The target was a DUF2513 domain-containing protein from Alphaproteobacteria. Its binding site was a mostly helical surface, with polar and charged residues in one part and a run of hydrophobic side chains in another.

Target sequence: MKRDDEYIRQLLLDLEASEETDLVSTLLISSDEEQEKQYYHLQLLCDAALMKEVQTGVFRMTNQGHDFVSAIRSDTVWKKTKTGAGKLGGVSLEILRDIATAYIKDEVKKVLGISLP

The starting design, a 77-residue minibinder: SSEEKLEQTLVDDLYAPLKPYLPGMSEKEAREMIRRVVQKEMREAIEKGEKLSFDNLFMKALKAVLKEIGKLRKANQ

Predicted complex (target, then binder):
């Protein structure tokens, strides 16, 4: 199953907007394709430290996950991020976050005329 | 309210990446300045009959906050 970055973005946005702090997701013999897709992407998010499995099948968003959501909540920033990632032939979630952050820093440079960390 | 949540999300999402560019301000002062800019942009959108869109407001407020930062930096030189 290929990583679906639009799915990841929407999953994180929905989780942060919800009143729930944890997401329960486990694979069972009766699991359908949507549950399999969700569990796979939760594992990828844990690999990137954007989520943490606090108990078997129980996931929460990390502080880095919240920062990632903040960086990609803007459709304009997200579109530029995905375009930039596509030029590199696909990238890790960590690099995707760094690209999203870079667009904000570029705007700072355009308006202030300086490069800052 | 949904407008209050939108305002707070805009303030949070603007403060975090801009914090390094605000060395002379406390967090409270920075968030208050950003909130005033966000509120102004929201009022202008409502007056024009525009729908409140996070993406559009974020980009406008980002540019407006950066202009305020630029003024503060020049005043300190």
């Amino acid at each position: 199953m290929k990583r679906d970055d639009e799915y990841i973005r929407q999953l994180l946005l929905d989780l942060e907007a919800s009143e729930e702090t944890d997401l329960v997701s486990t694979l069972l013999i009766s699991s359908d394709e949507e549950q399999e897709k969700q569990y796979y992407h939760l594992q990828l998010l844990c690999d990137a430290a954007l989520m943490k499995e606090v108990q078997t099948g129980v996931f929460r968003m990390t502080n880095q996950g919240h920062d990632f959501v903040s960086a990609i909540r803007s459709d304009t920033v997200w579109k530029k991020t995905k375009t930039g990632a596509g030029k590199l032939g696909g990238v890790s979630l960590e690099i995707l976050r760094d690209i999203a952050t870079a667009y904000i820093k570029d705007e700072v440079k355009k308006v202030l005329g300086i490069s800052l960390p | 309210s949904s407008e209050e949540k939108l305002e707070q999300t805009l303030v949070d999402d603007l403060y975090a990446p801009l914090k390094p560019y605000l060395p002379g301000m406390s967090e409270k002062e920075a968030r208050e300045m950003i909130r005033r800019v966000v509120q102004k942009e929201m009022r202008e959108a409502i007056e024009k009959g525009e729908k409140l869109s996070f993406d559009n407001l974020f980009m406008k407020a980002l540019k407006a906050v950066l202009k305020e930062i630029g003024k503060l930096r020049k005043a300190n030189q």

The binder's first and third helices faced the site, from the target's S70, R73 and S74 to its I104, V108, V111 and L112. Each candidate was made from the working design, meaning the best one up to that point, and compared with it. All structures and effects on binding here were computed by a prediction model, and none was measured.

## Candidate 1: position 63

The change was K to H at position 63, in the third helix, where lysine only grazed the target's E107. Predicted affinity increased, and this became the working design. Histidine hydrogen-bonded to E107 and rested against the target's V111, while the binder's M59 also reached E107. A compact ring offering both polar and nonpolar contact seemed to outweigh the hydrogen bonds that the binder's D55 lost to the target's S74 and T76.

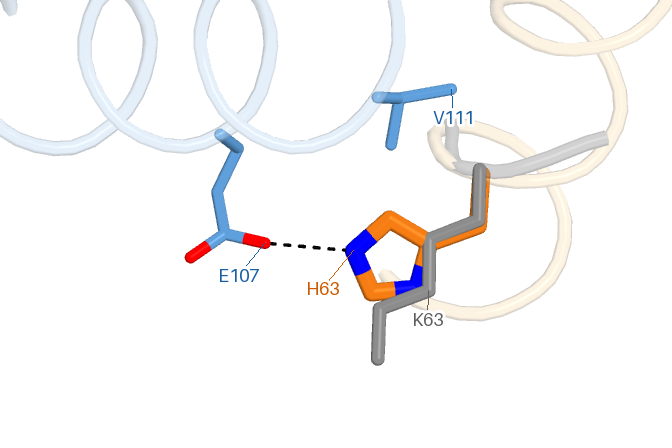
K to H at position 63, with the old side chain in gray, the new one in orange and the target's E107 and V111 in blue. Each close-up shows one of several predicted models, with close polar atoms joined by dashes; a bond that most other predictions lack is treated as absent in the text.

## Candidate 2: position 62

Next door, L to N at position 62 replaced a leucine lying against the target's E107. Computed binding went down sharply, and the binder could not be placed reliably. Asparagine is polar and a poor helix former, so it may have disturbed both the packing and the helix.

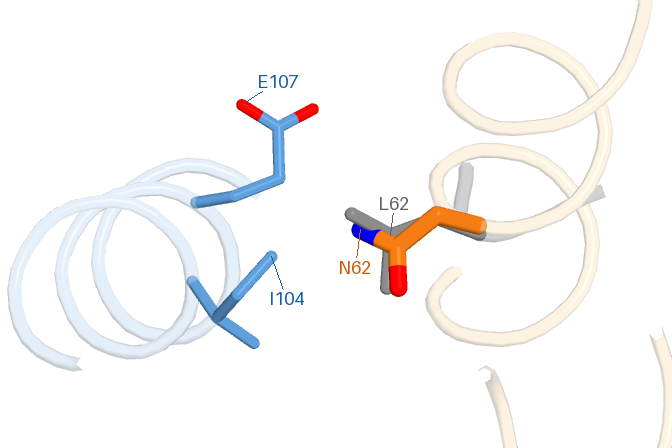
L to N at position 62, beside the target's I104 and E107.

## Candidate 3: position 54

F to N at position 54 exchanged a ring, early in the third helix, that leaned on the target's R73 and S74. Predicted affinity decreased. Asparagine still touched R73 but lost S74, probably because it was too small to cover both.

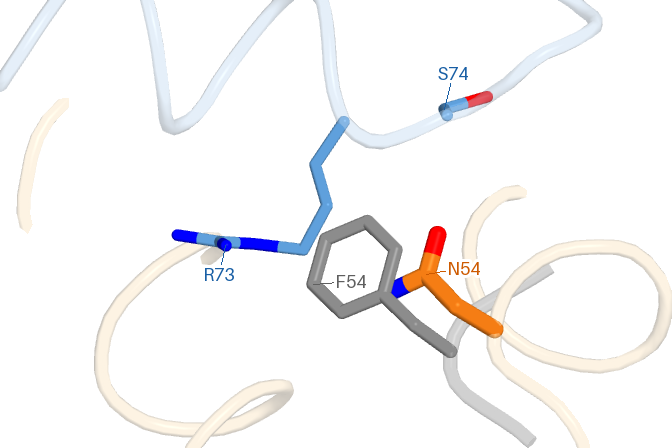
F to N at position 54, with the target's R73 and S74.

## Candidate 4: position 54 again

The same contacts with the target's R73 and S74 were in play with F to Y at position 54. Computed binding went up, and Y54 joined H63 in the working design. Tyrosine kept the same partners, so the contacts did not explain the gain, though a ring with a hydroxyl may suit these polar surroundings.

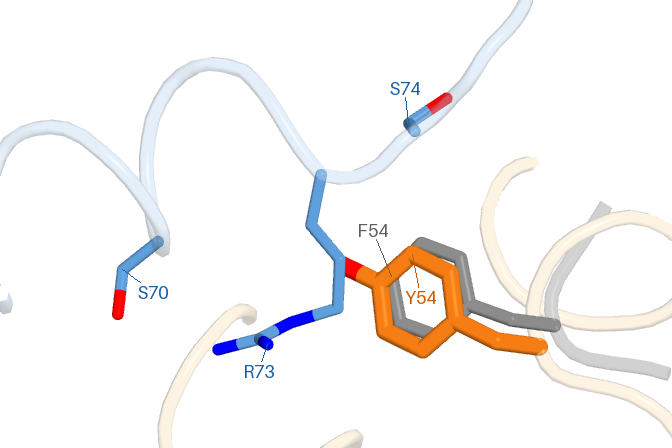
F to Y at position 54, near the target's S70, R73 and S74.

## Candidate 5: position 17

In the first helix, P to Q at position 17 replaced a proline touching the target's I104. The result was a decrease in predicted affinity. Glutamine kept I104, reached the target's A71, and hydrogen-bonded to its S70 and the backbone of its D67. However, the binder's D13 lost its hydrogen bond to S70, and the binder's D55 sat close to the target's like-charged D75. Those costs may have exceeded the gains.

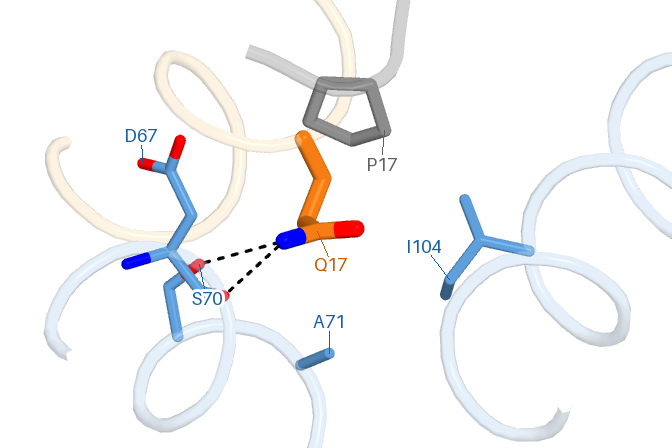
P to Q at position 17, among the target's D67, S70, A71 and I104.

## Candidate 6: positions 58, 59, 67 and 69

This candidate combined F to M at position 58, M to L at position 59, K to F at position 67 and I to K at position 69. On the target, F58 had touched S74 and I104, M59 had met T76, Y103 and E107, K67 had brushed V111, and I69 had lain against L112. Predicted affinity decreased steeply, with no dependable bound structure. Losing a ring or putting charge beside L112 could have hurt, but neither was tested alone.

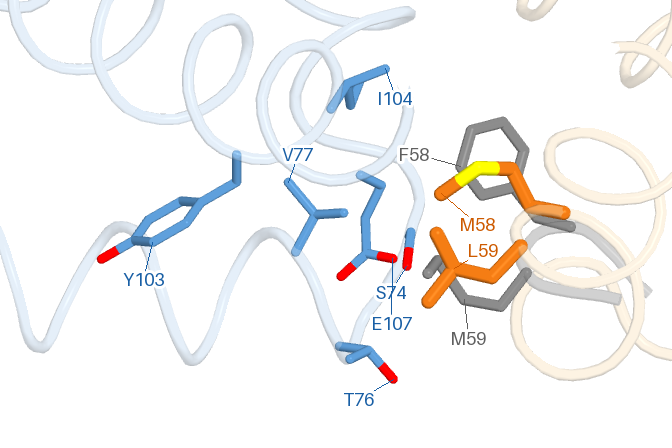
M to L at position 59 and F to M at position 58, with the target's S74, T76, Y103, I104 and E107.

## Candidate 7: positions 17, 59, 63 and 66

Here P to Q at position 17 came with M to F at position 59, H to K at position 63 and L to V at position 66. The old target partners were I104 for proline; T76, Y103 and E107 for methionine; E107 for histidine; and V108, V111 and L112 for leucine. Computed binding went down a long way.

F59 added the target's V77 and V66 kept leucine's partners, but K63 touched V111 without bonding to E107, and the binder's L62 also lost E107. Q17 repeated its earlier gains and costs. A looser hold on E107 plausibly contributed.

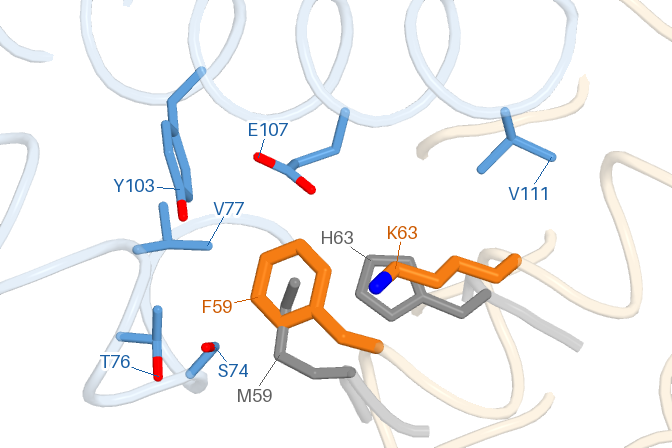
M to F at position 59 and H to K at position 63, facing the target's T76, V77, Y103, E107 and V111.

## Candidate 8: positions 9, 21, 58 and 73

The changes were T to W at position 9, Y to D at position 21, F to V at position 58 and R to V at position 73. T9 had contacted the target's R73, Y21 its V108 and I114, and F58 its S74 and I104, while the binder's own R73 had skimmed I114. A large decrease in predicted affinity followed, and the binder's placement was uncertain. Removing aromatic cover from hydrophobic residues was one possible cause.

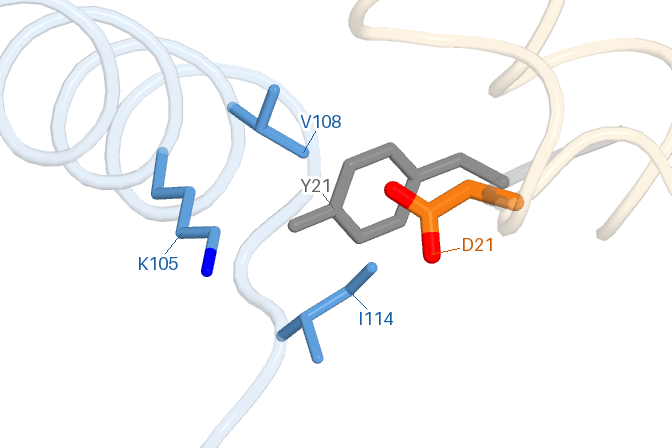
Y to D at position 21, overlaid on the earlier design's pose, with the target's K105, V108 and I114.

## Candidate 9: position 63 again

H to R at position 63 replaced the histidine hydrogen-bonded to the target's E107. Computed binding went down. Arginine did form a salt bridge with E107, but the binder's D55 also sat near the target's D75. Since histidine outperformed both lysine and arginine, its shape probably mattered more than positive charge.

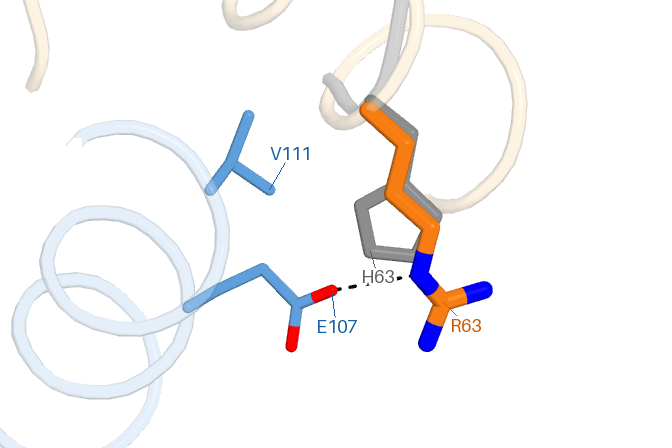
H to R at position 63, next to the target's E107 and V111.

## Candidate 10: position 17 again

With P to K at position 17, the proline against the target's I104 became a long, charged residue. Predicted affinity decreased. Lysine retained I104 and hydrogen-bonded to the side chain and backbone of the target's S70. Elsewhere, the binder's L62 lost the target's E107 and its D55 approached the target's D75, suggesting an unfavorable shift across the interface.

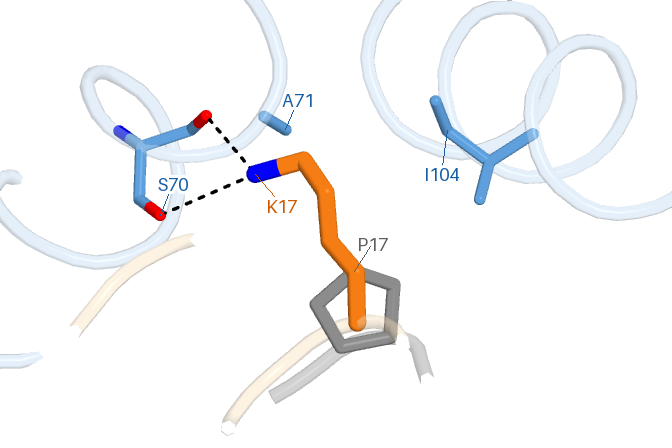
P to K at position 17, with the target's S70, A71 and I104.

## Candidate 11: position 13

D to W at position 13 replaced a first-helix aspartate that hydrogen-bonded to the target's S70 and formed a salt bridge with its R73. Computed binding went down dramatically, and no trustworthy complex emerged. Tryptophan cannot pair charges with arginine, and its bulk may have crowded the site.

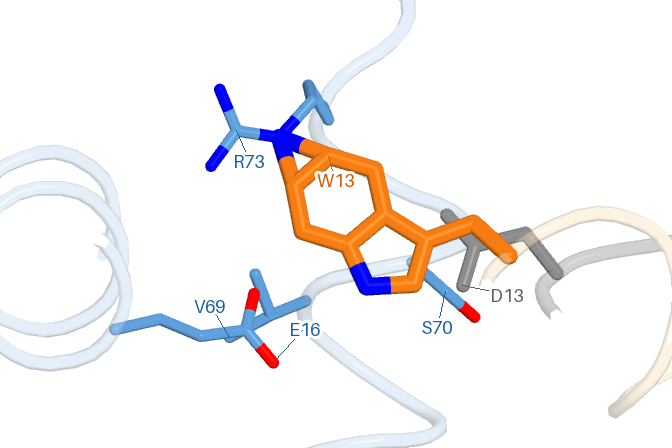
D to W at position 13, near the target's E16, V69, S70 and R73.

## Candidate 12: positions 54, 55, 59 and 69

The third helix received Y to W at position 54, D to Q at position 55, M to F at position 59 and I to Y at position 69. Y54 had covered the target's R73 and S74, D55 had hydrogen-bonded to its D75 backbone, M59 had met its T76, Y103 and E107, and I69 had touched its L112. Predicted affinity decreased greatly, leaving the bound arrangement unclear. Every replacement was larger, so together they may have overfilled the interface.

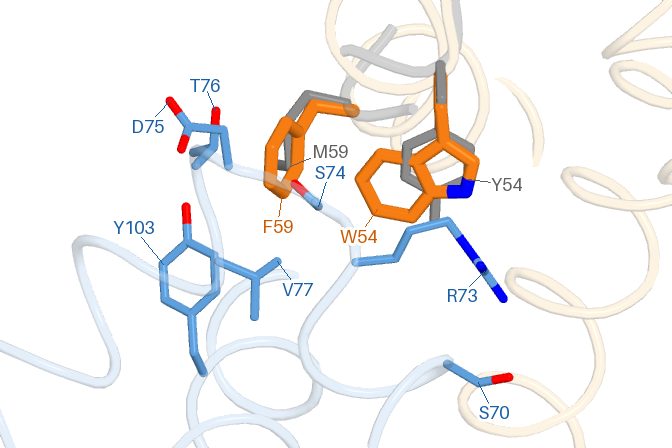
M to F at position 59 and Y to W at position 54, superimposed on the earlier pose, with the target's R73, S74, T76, V77 and Y103.

## Candidate 13: positions 13, 21, 58 and 59

This one carried D to R at position 13, Y to I at position 21, F to M at position 58 and M to Y at position 59. On the target, D13 had engaged S70 and R73; Y21, V108 and I114; F58, S74 and I104; and M59, T76, Y103 and E107. Computed binding went far down, and the new contacts could not be read reliably. Arginine may have been repelled by the target's R73, though the other changes could share the blame.

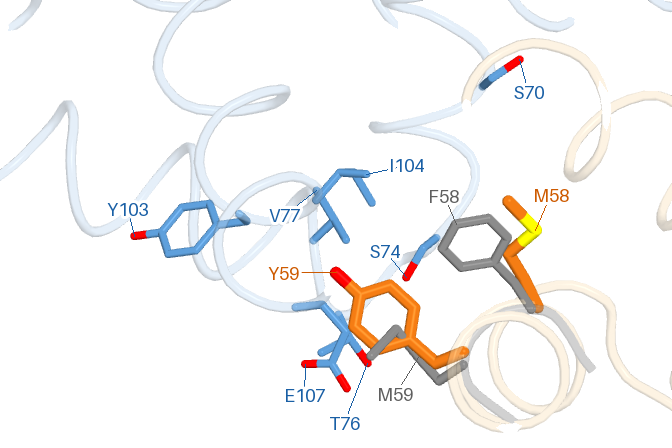
M to Y at position 59 and F to M at position 58, alongside the target's S74, T76, Y103, I104 and E107.

## Candidate 14: positions 5, 13, 62 and 66

K to M at position 5 and D to I at position 13 replaced residues salt-bridged to the target's E19 and R73, respectively. Alongside came L to F at position 62, which had touched the target's E107, and L to H at position 66, which had covered its V108, V111 and L112. Predicted affinity decreased sharply, with no settled placement. Lost charge pairs and a polar ring in a hydrophobic patch were both plausible causes.

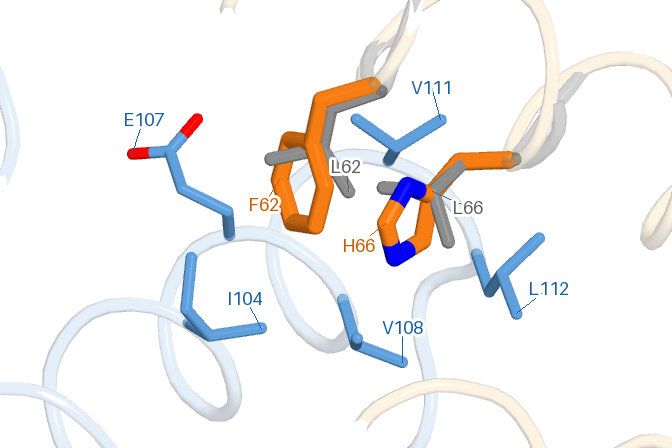
L to H at position 66 and L to F at position 62, laid over the earlier pose, with the target's I104, E107, V108, V111 and L112.

## Candidate 15: positions 13, 55, 63 and 73

D to Y at position 13 was combined with D to I at position 55, H to Y at position 63 and R to V at position 73. D13 had bonded to the target's S70 and R73, D55 to its D75 backbone and H63 to its E107, while the binder's R73 had just reached I114. Computed binding went down heavily, and the complex was poorly defined. Giving up so many polar interactions together probably contributed.

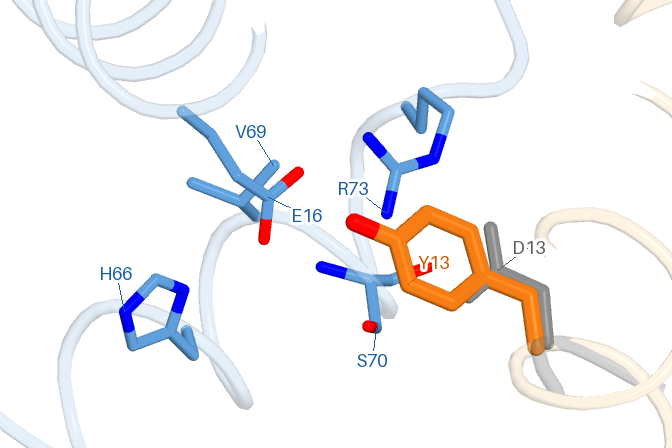
D to Y at position 13, overlaid on the earlier pose, among the target's E16, H66, V69, S70 and R73.

## Candidate 16: position 13 again

D to E at position 13 lengthened the acid paired with the target's S70 and R73 by one carbon. The decrease in predicted affinity was large, and the binder had no reliable docking position. Because the charge was unchanged, aspartate's exact reach appeared to matter.

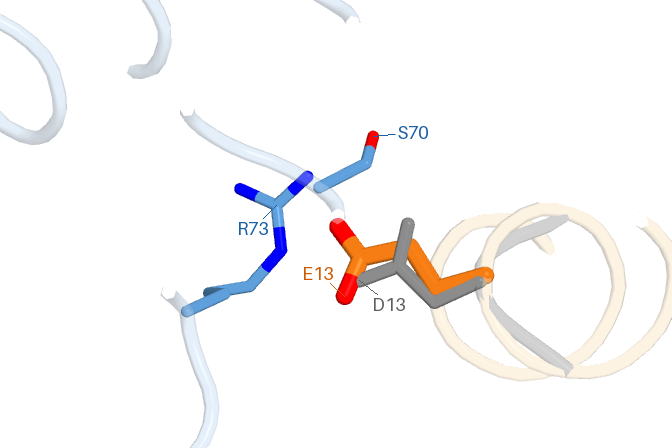
D to E at position 13, superimposed on the earlier pose, with the target's S70 and R73.

## Candidate 17: positions 17, 21, 40 and 66

The changes were P to Q at position 17, Y to F at position 21, K to R at position 40 and L to A at position 66. P17 had touched the target's I104, Y21 its V108 and I114, and L66 its V108, V111 and L112. K40, in the second helix, had no lasting target contact. Computed binding went up, making this the working design.

F21 lay against the target's K105 and V108, A66 kept V108 and V111, and R40 still had no steady partner. The binder's L62 traded E107 for I104, and its M59 lost Y103. Q17 showed the same gains and costs as before. Since it had been unfavorable alone, its companions probably offset or accommodated it, perhaps by letting the helices settle differently. No single change could be credited.

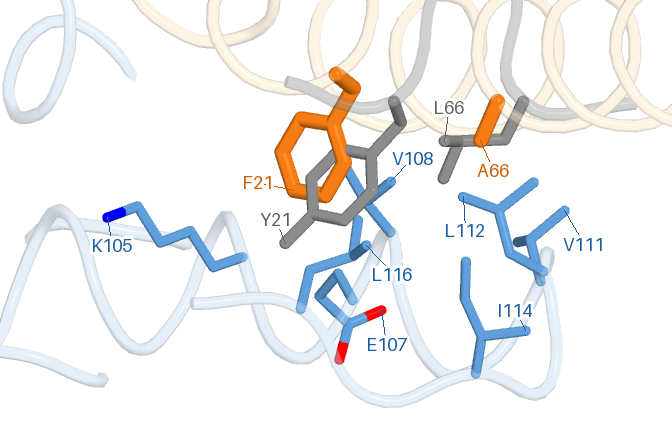
Y to F at position 21 and L to A at position 66, with the target's K105, V108, V111, L112 and I114.

## The resulting design

Candidate 17 was the best overall, with predicted affinity far above that of the start. It carried Q17, F21, R40, Y54, H63 and A66, and its interface was modelled with confidence.

Its sequence: SSEEKLEQTLVDDLYAQLKPFLPGMSEKEAREMIRRVVQREMREAIEKGEKLSYDNLFMKALHAVAKEIGKLRKANQ

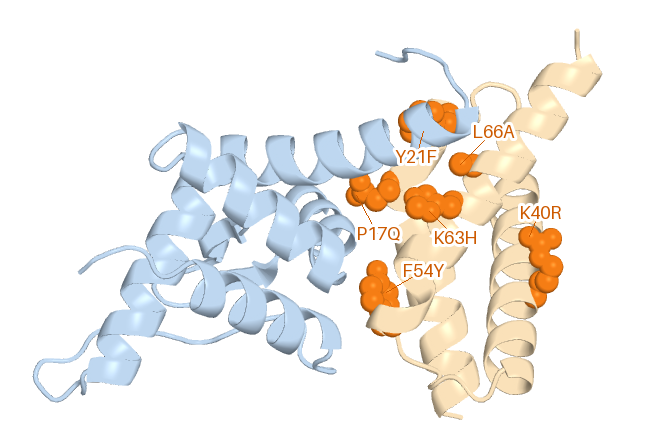
The whole final complex, with the target in pale blue, the binder in pale orange and side chains that differ from the start as orange spheres.

## What this target wants

At the polar end of the site, the predictions favored aspartate at binder position 13, paired with the target's R73, and an aromatic ring at 54 over R73 and S74, preferably tyrosine. At 63, they preferred histidine to lysine or arginine as a partner for the target's E107.

The target's hydrophobic stretch from I104 to L112 was best met by nonpolar side chains: leucine at binder position 62, supported by F21, A66 and I69. The binder's F58 and M59 covered the target's S74 and T76. Of these packing residues, only L62 was changed alone, so the evidence for the rest was weaker.

The predictions argued against replacing the binder's D13, even with glutamate, and against asparagine at 54 or 62. They also disfavored glutamine or lysine at 17 as a lone change, where new hydrogen bonds came with lost contacts elsewhere and like charges drawn together.